# Nanobody design against S-adenosylmethionine tRNA ribosyltransferase

The target is a bacterial S-adenosylmethionine tRNA ribosyltransferase, or possibly one domain of it. The binder is a 126-residue nanobody (VHH).

Target sequence: MMSESGTEPGAAIPRSPETAETTETPDLRDRAAASIRDLLRQRNGKTICPSETARAIGGDDWRDLMPLVRDVAAGLVDQGQVIVQQKCKTVDIAAARGPIRLAPGPTLNGTTSND

Starting nanobody: QVQLVESGGGLVQAGDSLRLSCAASGRTDSIFTMAWFRQAPGKEREFVAAIRVYIGRTYYADSVRGRFTISKDNAKNTVNLRMNSLKSEDTAIYYCAAIFNLVRSGTYEASNVDYWGQGTQVTVSS

Co-folded model of the target and the binder:
């Protein structure tokens, strides 16, 4: 009895900004979080540098994104999805100085509210 | 959702200075760039100045460079536009703007803006 075809045309009207098909594009923080999670999942347990995310989402402007990426990483740490390492040791991102690495946290691949 | 509230507009004489402020509230951690645009009667909104709030890098339209200064203050959710040496052609409604996404190297257009303030009128009489 269900019809899958003939979708209503209500989503086809362009909006004034950018003529996007749907609602707004993900903001830069959301893109950074997705990039961090995706890169970590692809690395099979290995670490990444925050600059890898900055470059992936920011191109030539990547250096200006580094503070945002670090702030996003801190939020992911709070959620258990990421841990921060220096010299192969887990550190507190707020206290760390110098280059850091991001590693998978306990909740990256599971146990997120999918009970 | 972000709300932007401008203040500081008014009537001034050519050559005077004026300071606009924009207070942001809501999801302010999503804001990468704060900017000012302006719209004179019968014209489109045009870019005036922007600041990438995480690092403080600033950008200016050629028409205001050297006269206007955008800055963020210690309240961190407020940006200011100090306008010196005002001219009659600076008369416009000035809009605060929040931009969530990266816009390359200072090339700001109204279509980049995610949230607008209500605007504040600046009138420069001769």
């Amino acid at each position: 009895m269900m019809s899958e075809s003939g979708t209503e045309p209500g989503a086809a009207i362009p909006r004034s900004p950018e003529t996007a098909e749907t609602t707004e594009t993900p903001d830069l923080r959301d893109r950074a979080a997705a990039s961090i999670r995706d890169l970590l999942r692809q690395r099979n347990g290995k670490t990444i540098c925050p600059s890898e995310t900055a470059r992936a989402i920011g191109g030539d402007d990547w250096r200006d994104l580094m503070p945002l990426v670090r702030d996003v990483a801190a939020g992911l740490v709070d959620q258990g999805q990421v841990i921060v390492q220096q010299k192969c040791k887990t550190v507190d991102i707020a206290a760390a100085r110098g280059p850091i690495r991001l590693a998978p946290g306990p909740t990256l691949n599971g146990t997120t509210s999918n009970d | 959702q972000v709300q932007l509230v401008e203040s500081g507009g008014g009537l001034v004489q050519a050559g005077d200075s004026l300071r606009l402020s924009c207070a942001a509230s809501g999801r302010t951690d999503s804001i990468f760039t704060m900017a000012w645009f302006r719209q004179a009667p019968g014209k489109e909104r045009e870019f005036v100045a922007a600041i990438r709030v995480y690092i403080g890098r600033t950008y200016y339209a050629d028409s205001v460079r050297g006269r206007f200064t955008i800055s963020k203050d210690n309240a961190k959710n407020t940006v200011n536009l100090r306008m010196n040496s005002l001219k009659s052609e600076d008369t416009a409604i000035y809009y605060c703007a929040a931009i969530f996404n990266l816009v390359r190297s200072g090339t700001y257009e109204a279509s980049n803006v995610d949230y607008w303030g209500q605007g504040t009128q600046v009138t420069v009489s001769s």

The site spans two stretches of the target. One runs from loop residues E24 to D27 into helical L28, R29 and R31. The other includes helical I57 and G58, loop residues G59 and D61, and helical D64, L65, P67, L68 and D71. Numbering is sequential along each chain and follows no antibody scheme.

All structures here are computed models, and the binding outcomes are predictions drawn from them, not measurements. Each variant is made from the working design, meaning the best so far, and compared with it.

Variant 1. D29H/R57W replaces two charged binder residues: D29 in CDR1, which forms a salt bridge with target R29, and R57 in CDR2, which forms one with target D64. Predicted binding under this pair is severely impaired. The model cannot place the nanobody reliably, so the new contacts are unknown. Losing both charge pairs is a plausible cause, as is the bulk of tryptophan.

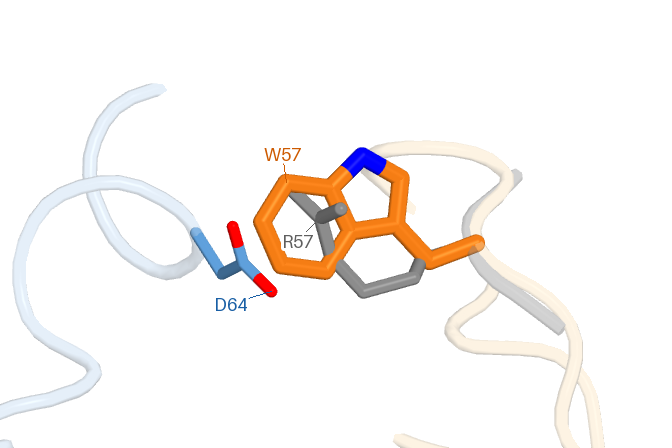
R57W overlaid on the earlier pose near target D64, with the old side chain gray, the new one orange and target residues blue. Dashes in these pictures mark polar contacts in a single prediction; the discussion ignores those that don't recur across predictions.

Variant 2. D29N/F100R neutralizes the partner of target R29 and replaces the CDR3 phenylalanine that rests against target D27. This variant is predicted to perform on par with the working design and is not kept. In a shifted pose, binder N29 still touches R29 without the salt bridge, R100 only grazes target T25, D27 and L28, and binder S30 loses its hydrogen bond to D27. The salt bridge to R29 appears dispensable, unless the two substitutions offset each other.

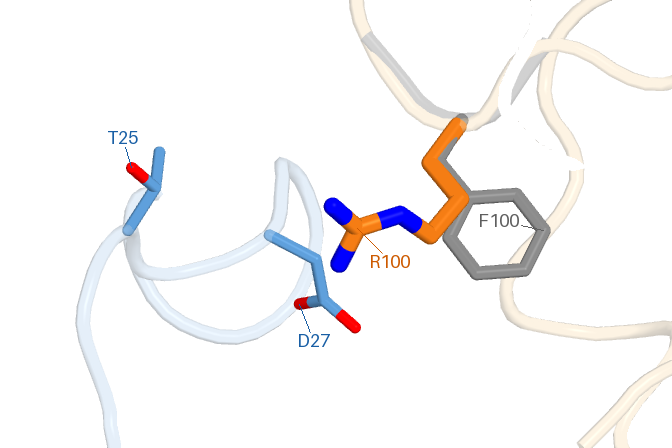
F100R near target T25 and D27, with the old binder overlaid on the new pose.

Variant 3. Y54H/S105F alters CDR2 and CDR3. Binder Y54 hydrogen-bonds to target R29 and lies against P67 and L68, while binder S105 just brushes target D61. With both introduced, the computed verdict is impairment. H54 keeps only the L68 contact, and F105 engages D61 no more than serine does. The smaller ring at position 54 is the likelier cause, since that is where contacts disappear.

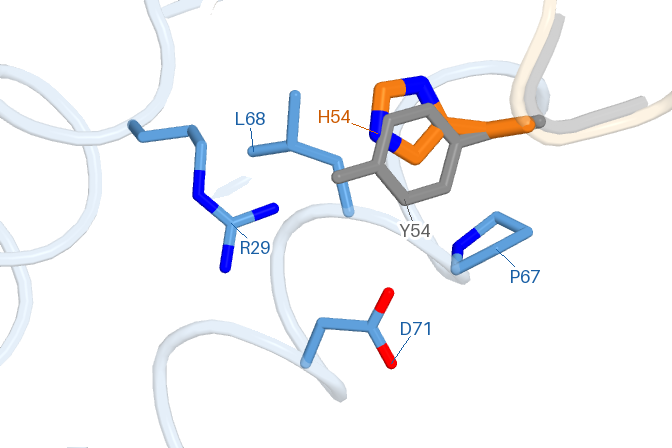
Y54H with target R29, P67, L68 and D71.

Variant 4. F100Y/N101L changes neighbors in CDR3. F100 sits against target D27, and N101 hydrogen-bonds to target R31 and the backbone of L28. Predicted binding goes down sharply, and no dependable complex emerges. Leucine cannot make those hydrogen bonds, and its branched tip may fit poorly in their place, although the added hydroxyl at position 100 could share the blame.

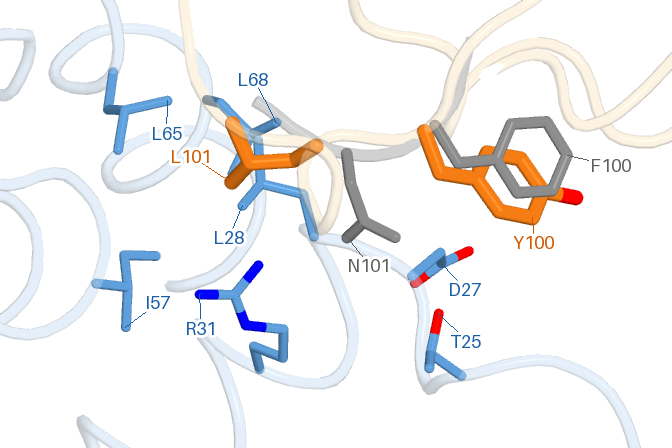
F100Y/N101L overlaid on the earlier pose, with target residues including T25, D27, L28 and R31.

Variant 5. R52V/Y54P replaces the CDR2 arginine that forms salt bridges with target D61 and D64, along with the tyrosine that contacts target R29, P67 and L68. The prediction classes this variant as strongly affinity-reducing. Its position on the target is unresolved. Valine cannot pair with the aspartates, and proline removes the aromatic ring while restricting the backbone, so either could undo the CDR2 interface.

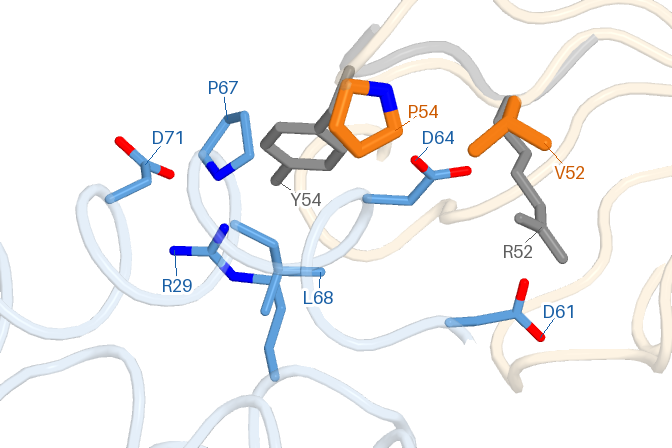
R52V/Y54P overlaid on the earlier pose, with target R29, D61, D64, P67, L68 and D71.

Variant 6. V53W/F100R enlarges a CDR2 residue that has no persistent target contact and again replaces the phenylalanine beside target D27. Modeled binding deteriorates greatly, leaving no trustworthy pose. Because F100R is tolerated alongside D29N in variant 2, suspicion falls on tryptophan, which may be too large for the loop to hold its shape.

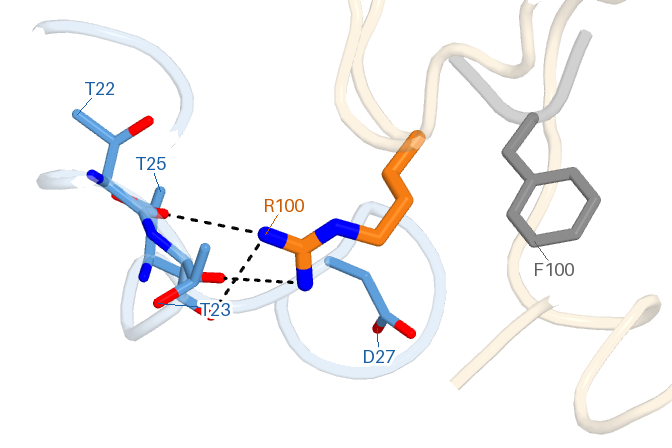
F100R with target T22, T23, T25 and D27.

Variant 7. I55K/N101Q puts a charge where binder I55 meets target D64 and P67, and lengthens the amide that bonds to target L28 and R31. Binding under these substitutions is predicted to be impaired. K55 keeps the same neighbors, and Q101 still bonds to R31, but its backbone partner changes from L28 to P26. The longer amide may have poorer geometry, or lysine may suit the proline surface less well than isoleucine.

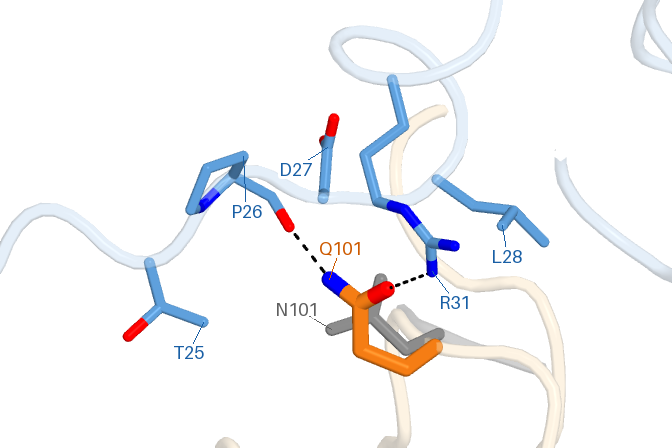
N101Q with target T25, P26, D27, L28 and R31.

Variant 8. L102R acts alone on the CDR3 leucine nestled among target L28, G58, D61 and L65. The variant is predicted to perform far worse than the working design. No reliable docking is found. Although D61 offers a possible charge partner, the space bordered by the two target leucines probably needs a compact, nonpolar side chain.

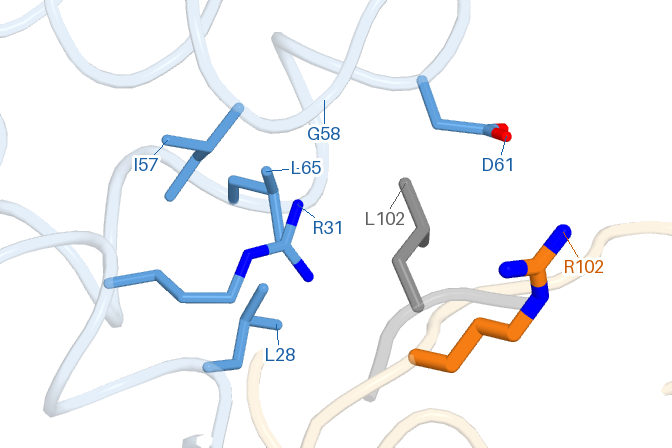
L102R overlaid on the earlier pose, with target L28, R31, I57, G58, D61 and L65.

Variant 9. Y54H/R57K replaces the tyrosine that contacts target R29, P67 and L68, and the arginine paired with target D64. The predicted verdict for binding is impairment. The nanobody shifts, with H54 touching only P67 and K57 keeping the salt bridge but losing its packing against D64. As in variant 3, histidine seems unable to do the work of tyrosine, though lysine may add to the loss.

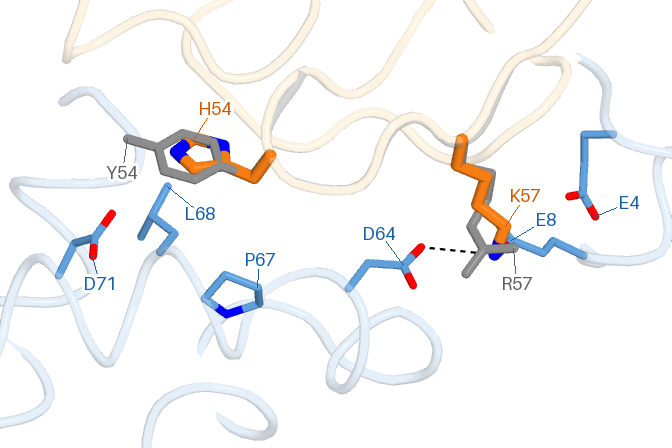
Y54H/R57K near target D64, P67, L68 and D71, with the old binder overlaid on the new pose.

Variant 10. Y54F removes only the hydroxyl from the binder tyrosine, which bonds to target R29 and covers P67 and L68. Computed binding goes down. The pose moves, F54 retains just L68, and binder F32 loses its own contact with L68. This isolates the hydroxyl, which probably helps position the surrounding rings as well as supplying a hydrogen bond.

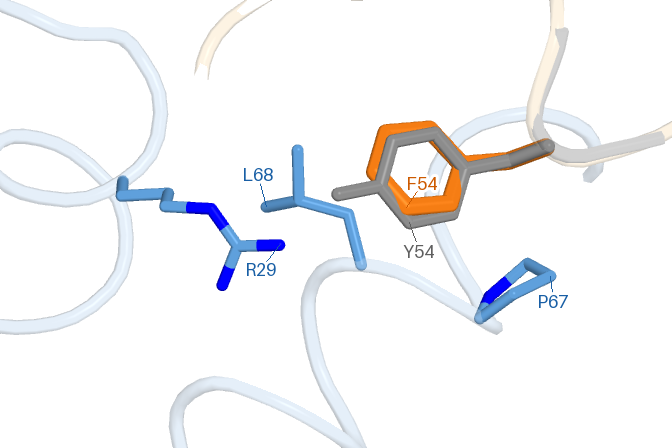
Y54F near target R29, P67 and L68, with the old binder overlaid on the new pose.

Variant 11. I99V/N101R trims a CDR3 residue with no lasting target contact and replaces the asparagine bonded to target L28 and R31. The pair is classed as strongly affinity-reducing in the prediction. There is no credible pose to inspect, but a long, positive side chain at position 101 could be crowded or repelled by R31. An effect of I99V on loop shape cannot be excluded.

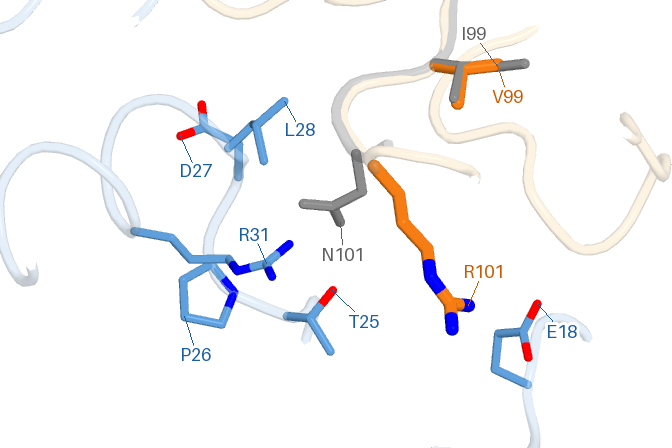
I99V/N101R overlaid on the earlier pose, with target residues including P26, D27, L28 and R31.

Variant 12. V53L modestly enlarges the residue between binder R52 and Y54, which itself makes no consistent contact with the target. Predicted binding improves, and this becomes the working design. L53 also stays off the target, but the pose adjusts so that Y54 gains a hydrogen bond to target D71, while binder F32 leaves target D64. The benefit seems indirect: leucine may settle CDR2 favorably, where the much larger tryptophan of variant 6 may distort it.

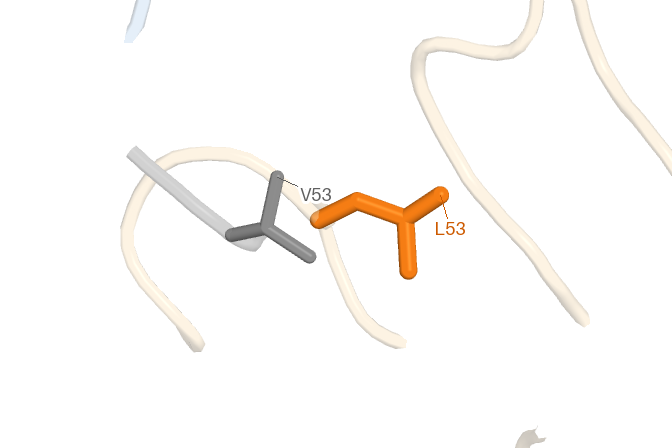
V53L, with no target residue close enough to be drawn.

Variant 13. I55V/N112D shortens the side chain lying against target D64 and P67, and adds a negative charge at a CDR3 position without stable target contact. Modeled binding under this pair is improved, and both substitutions join V53L in the working design. The pose shifts, yet V55 touches the same residues and D112 finds no partner. The contacts do not explain the gain or show which substitution supplies it.

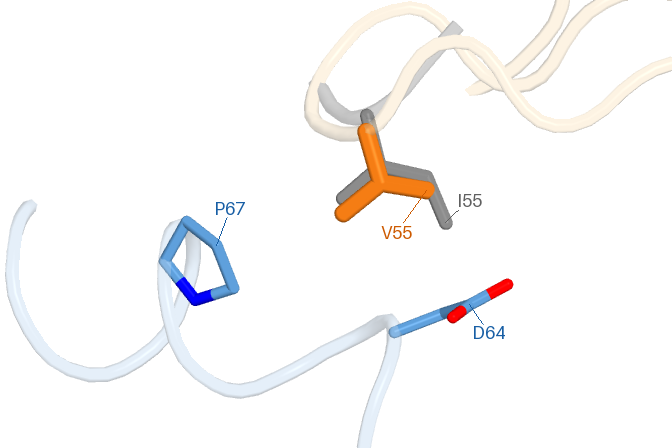
I55V with target D64 and P67.

Variant 14. Y54F is now made in a design whose tyrosine hydrogen-bonds to both target R29 and D71 while resting on P67 and L68. The variant is expected to bind less well than the working design. In the altered pose, F54 keeps both packing partners but neither hydrogen bond, and the backbone of binder D29 gains a bond to target R29. With the ring contacts retained, the missing polar bonds are the likely cost.

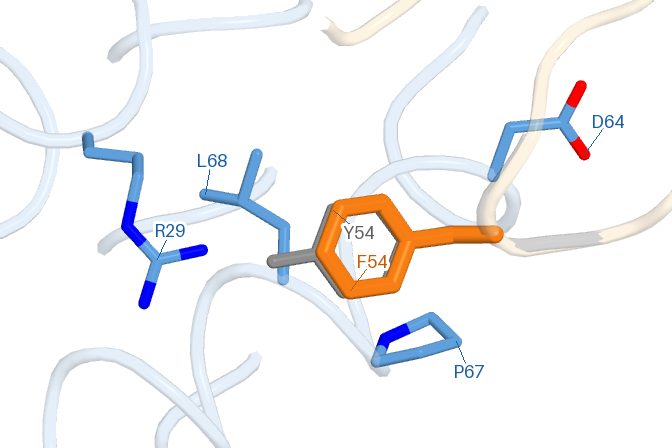
Y54F near target R29, D64, P67 and L68, with the old binder overlaid on the new pose.

Variant 15. Y59S removes a CDR2 ring that only skims target D64. The computed verdict is essentially no change, so the working design keeps Y59. The pose shifts and S59 makes no regular contact with the target, which suggests that this peripheral position contributes little.

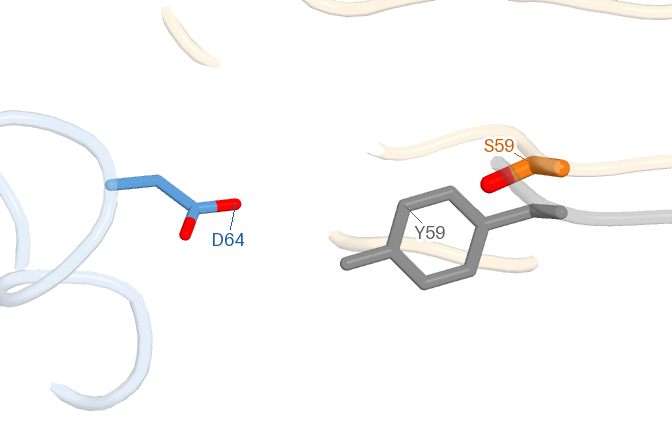
Y59S with target D64.

Variant 16. N101M/A110E replaces the asparagine bonded to the backbone of target L28, and a CDR3 alanine with no sustained target contact. Predicted binding goes up, and both substitutions are kept. M101 gives up the hydrogen bond and lies across target P26, D27, L28 and R31, while E110 remains unengaged. Flexible, unbranched and nonpolar, methionine may follow this surface better than leucine, glutamine or arginine. None of these is tested alone, however, and E110 may contribute.

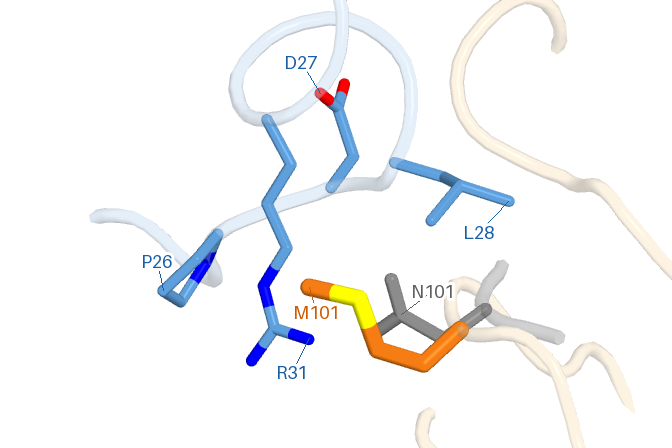
N101M with target P26, D27, L28 and R31.

The best design overall is variant 16, which carries V53L/I55V/N101M/A110E/N112D and is predicted to bind far better than the starting nanobody.

Final sequence: QVQLVESGGGLVQAGDSLRLSCAASGRTDSIFTMAWFRQAPGKEREFVAAIRLYVGRTYYADSVRGRFTISKDNAKNTVNLRMNSLKSEDTAIYYCAAIFMLVRSGTYEESDVDYWGQGTQVTVSS

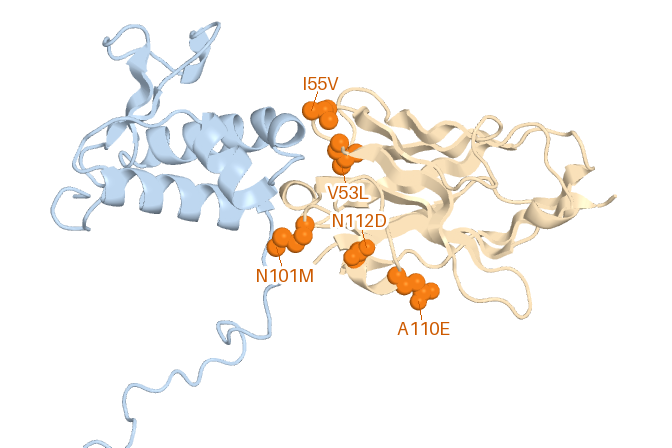
The final complex, with the target pale blue, the binder pale orange and the side chains that differ from the start as orange spheres.

The final interface is modeled with confidence and uses all three CDRs. In CDR2, the predictions favor positive side chains facing the target aspartates, with R52 pairing with D61 and D64, and R57 with D64. Binder position 54 has the clearest preference: a tyrosine, whose ring covers target P67 and L68 and whose hydroxyl reaches R29. Its bond to D71 is not a steady feature of the final model. Beside it, leucine is favored at position 53, and a small aliphatic residue suits position 55.

In CDR3, the predictions favor nonpolar packing, with F100 on target T25 and D27, M101 along P26 to L28 and R31, and L102 against G58 and D61. In CDR1, binder F32 covers target L28, L65 and L68, while binder R27 and S30 make polar contacts with target D27. These three CDR1 residues are never varied, so their importance rests on the modeled contacts alone.

The predictions argue most directly against removing the hydroxyl at binder position 54 or placing arginine at 102. Paired substitutions also suggest avoiding histidine at 54, tryptophan at 53, leucine, glutamine or arginine at 101, and loss of the positive charge at 52 or 57.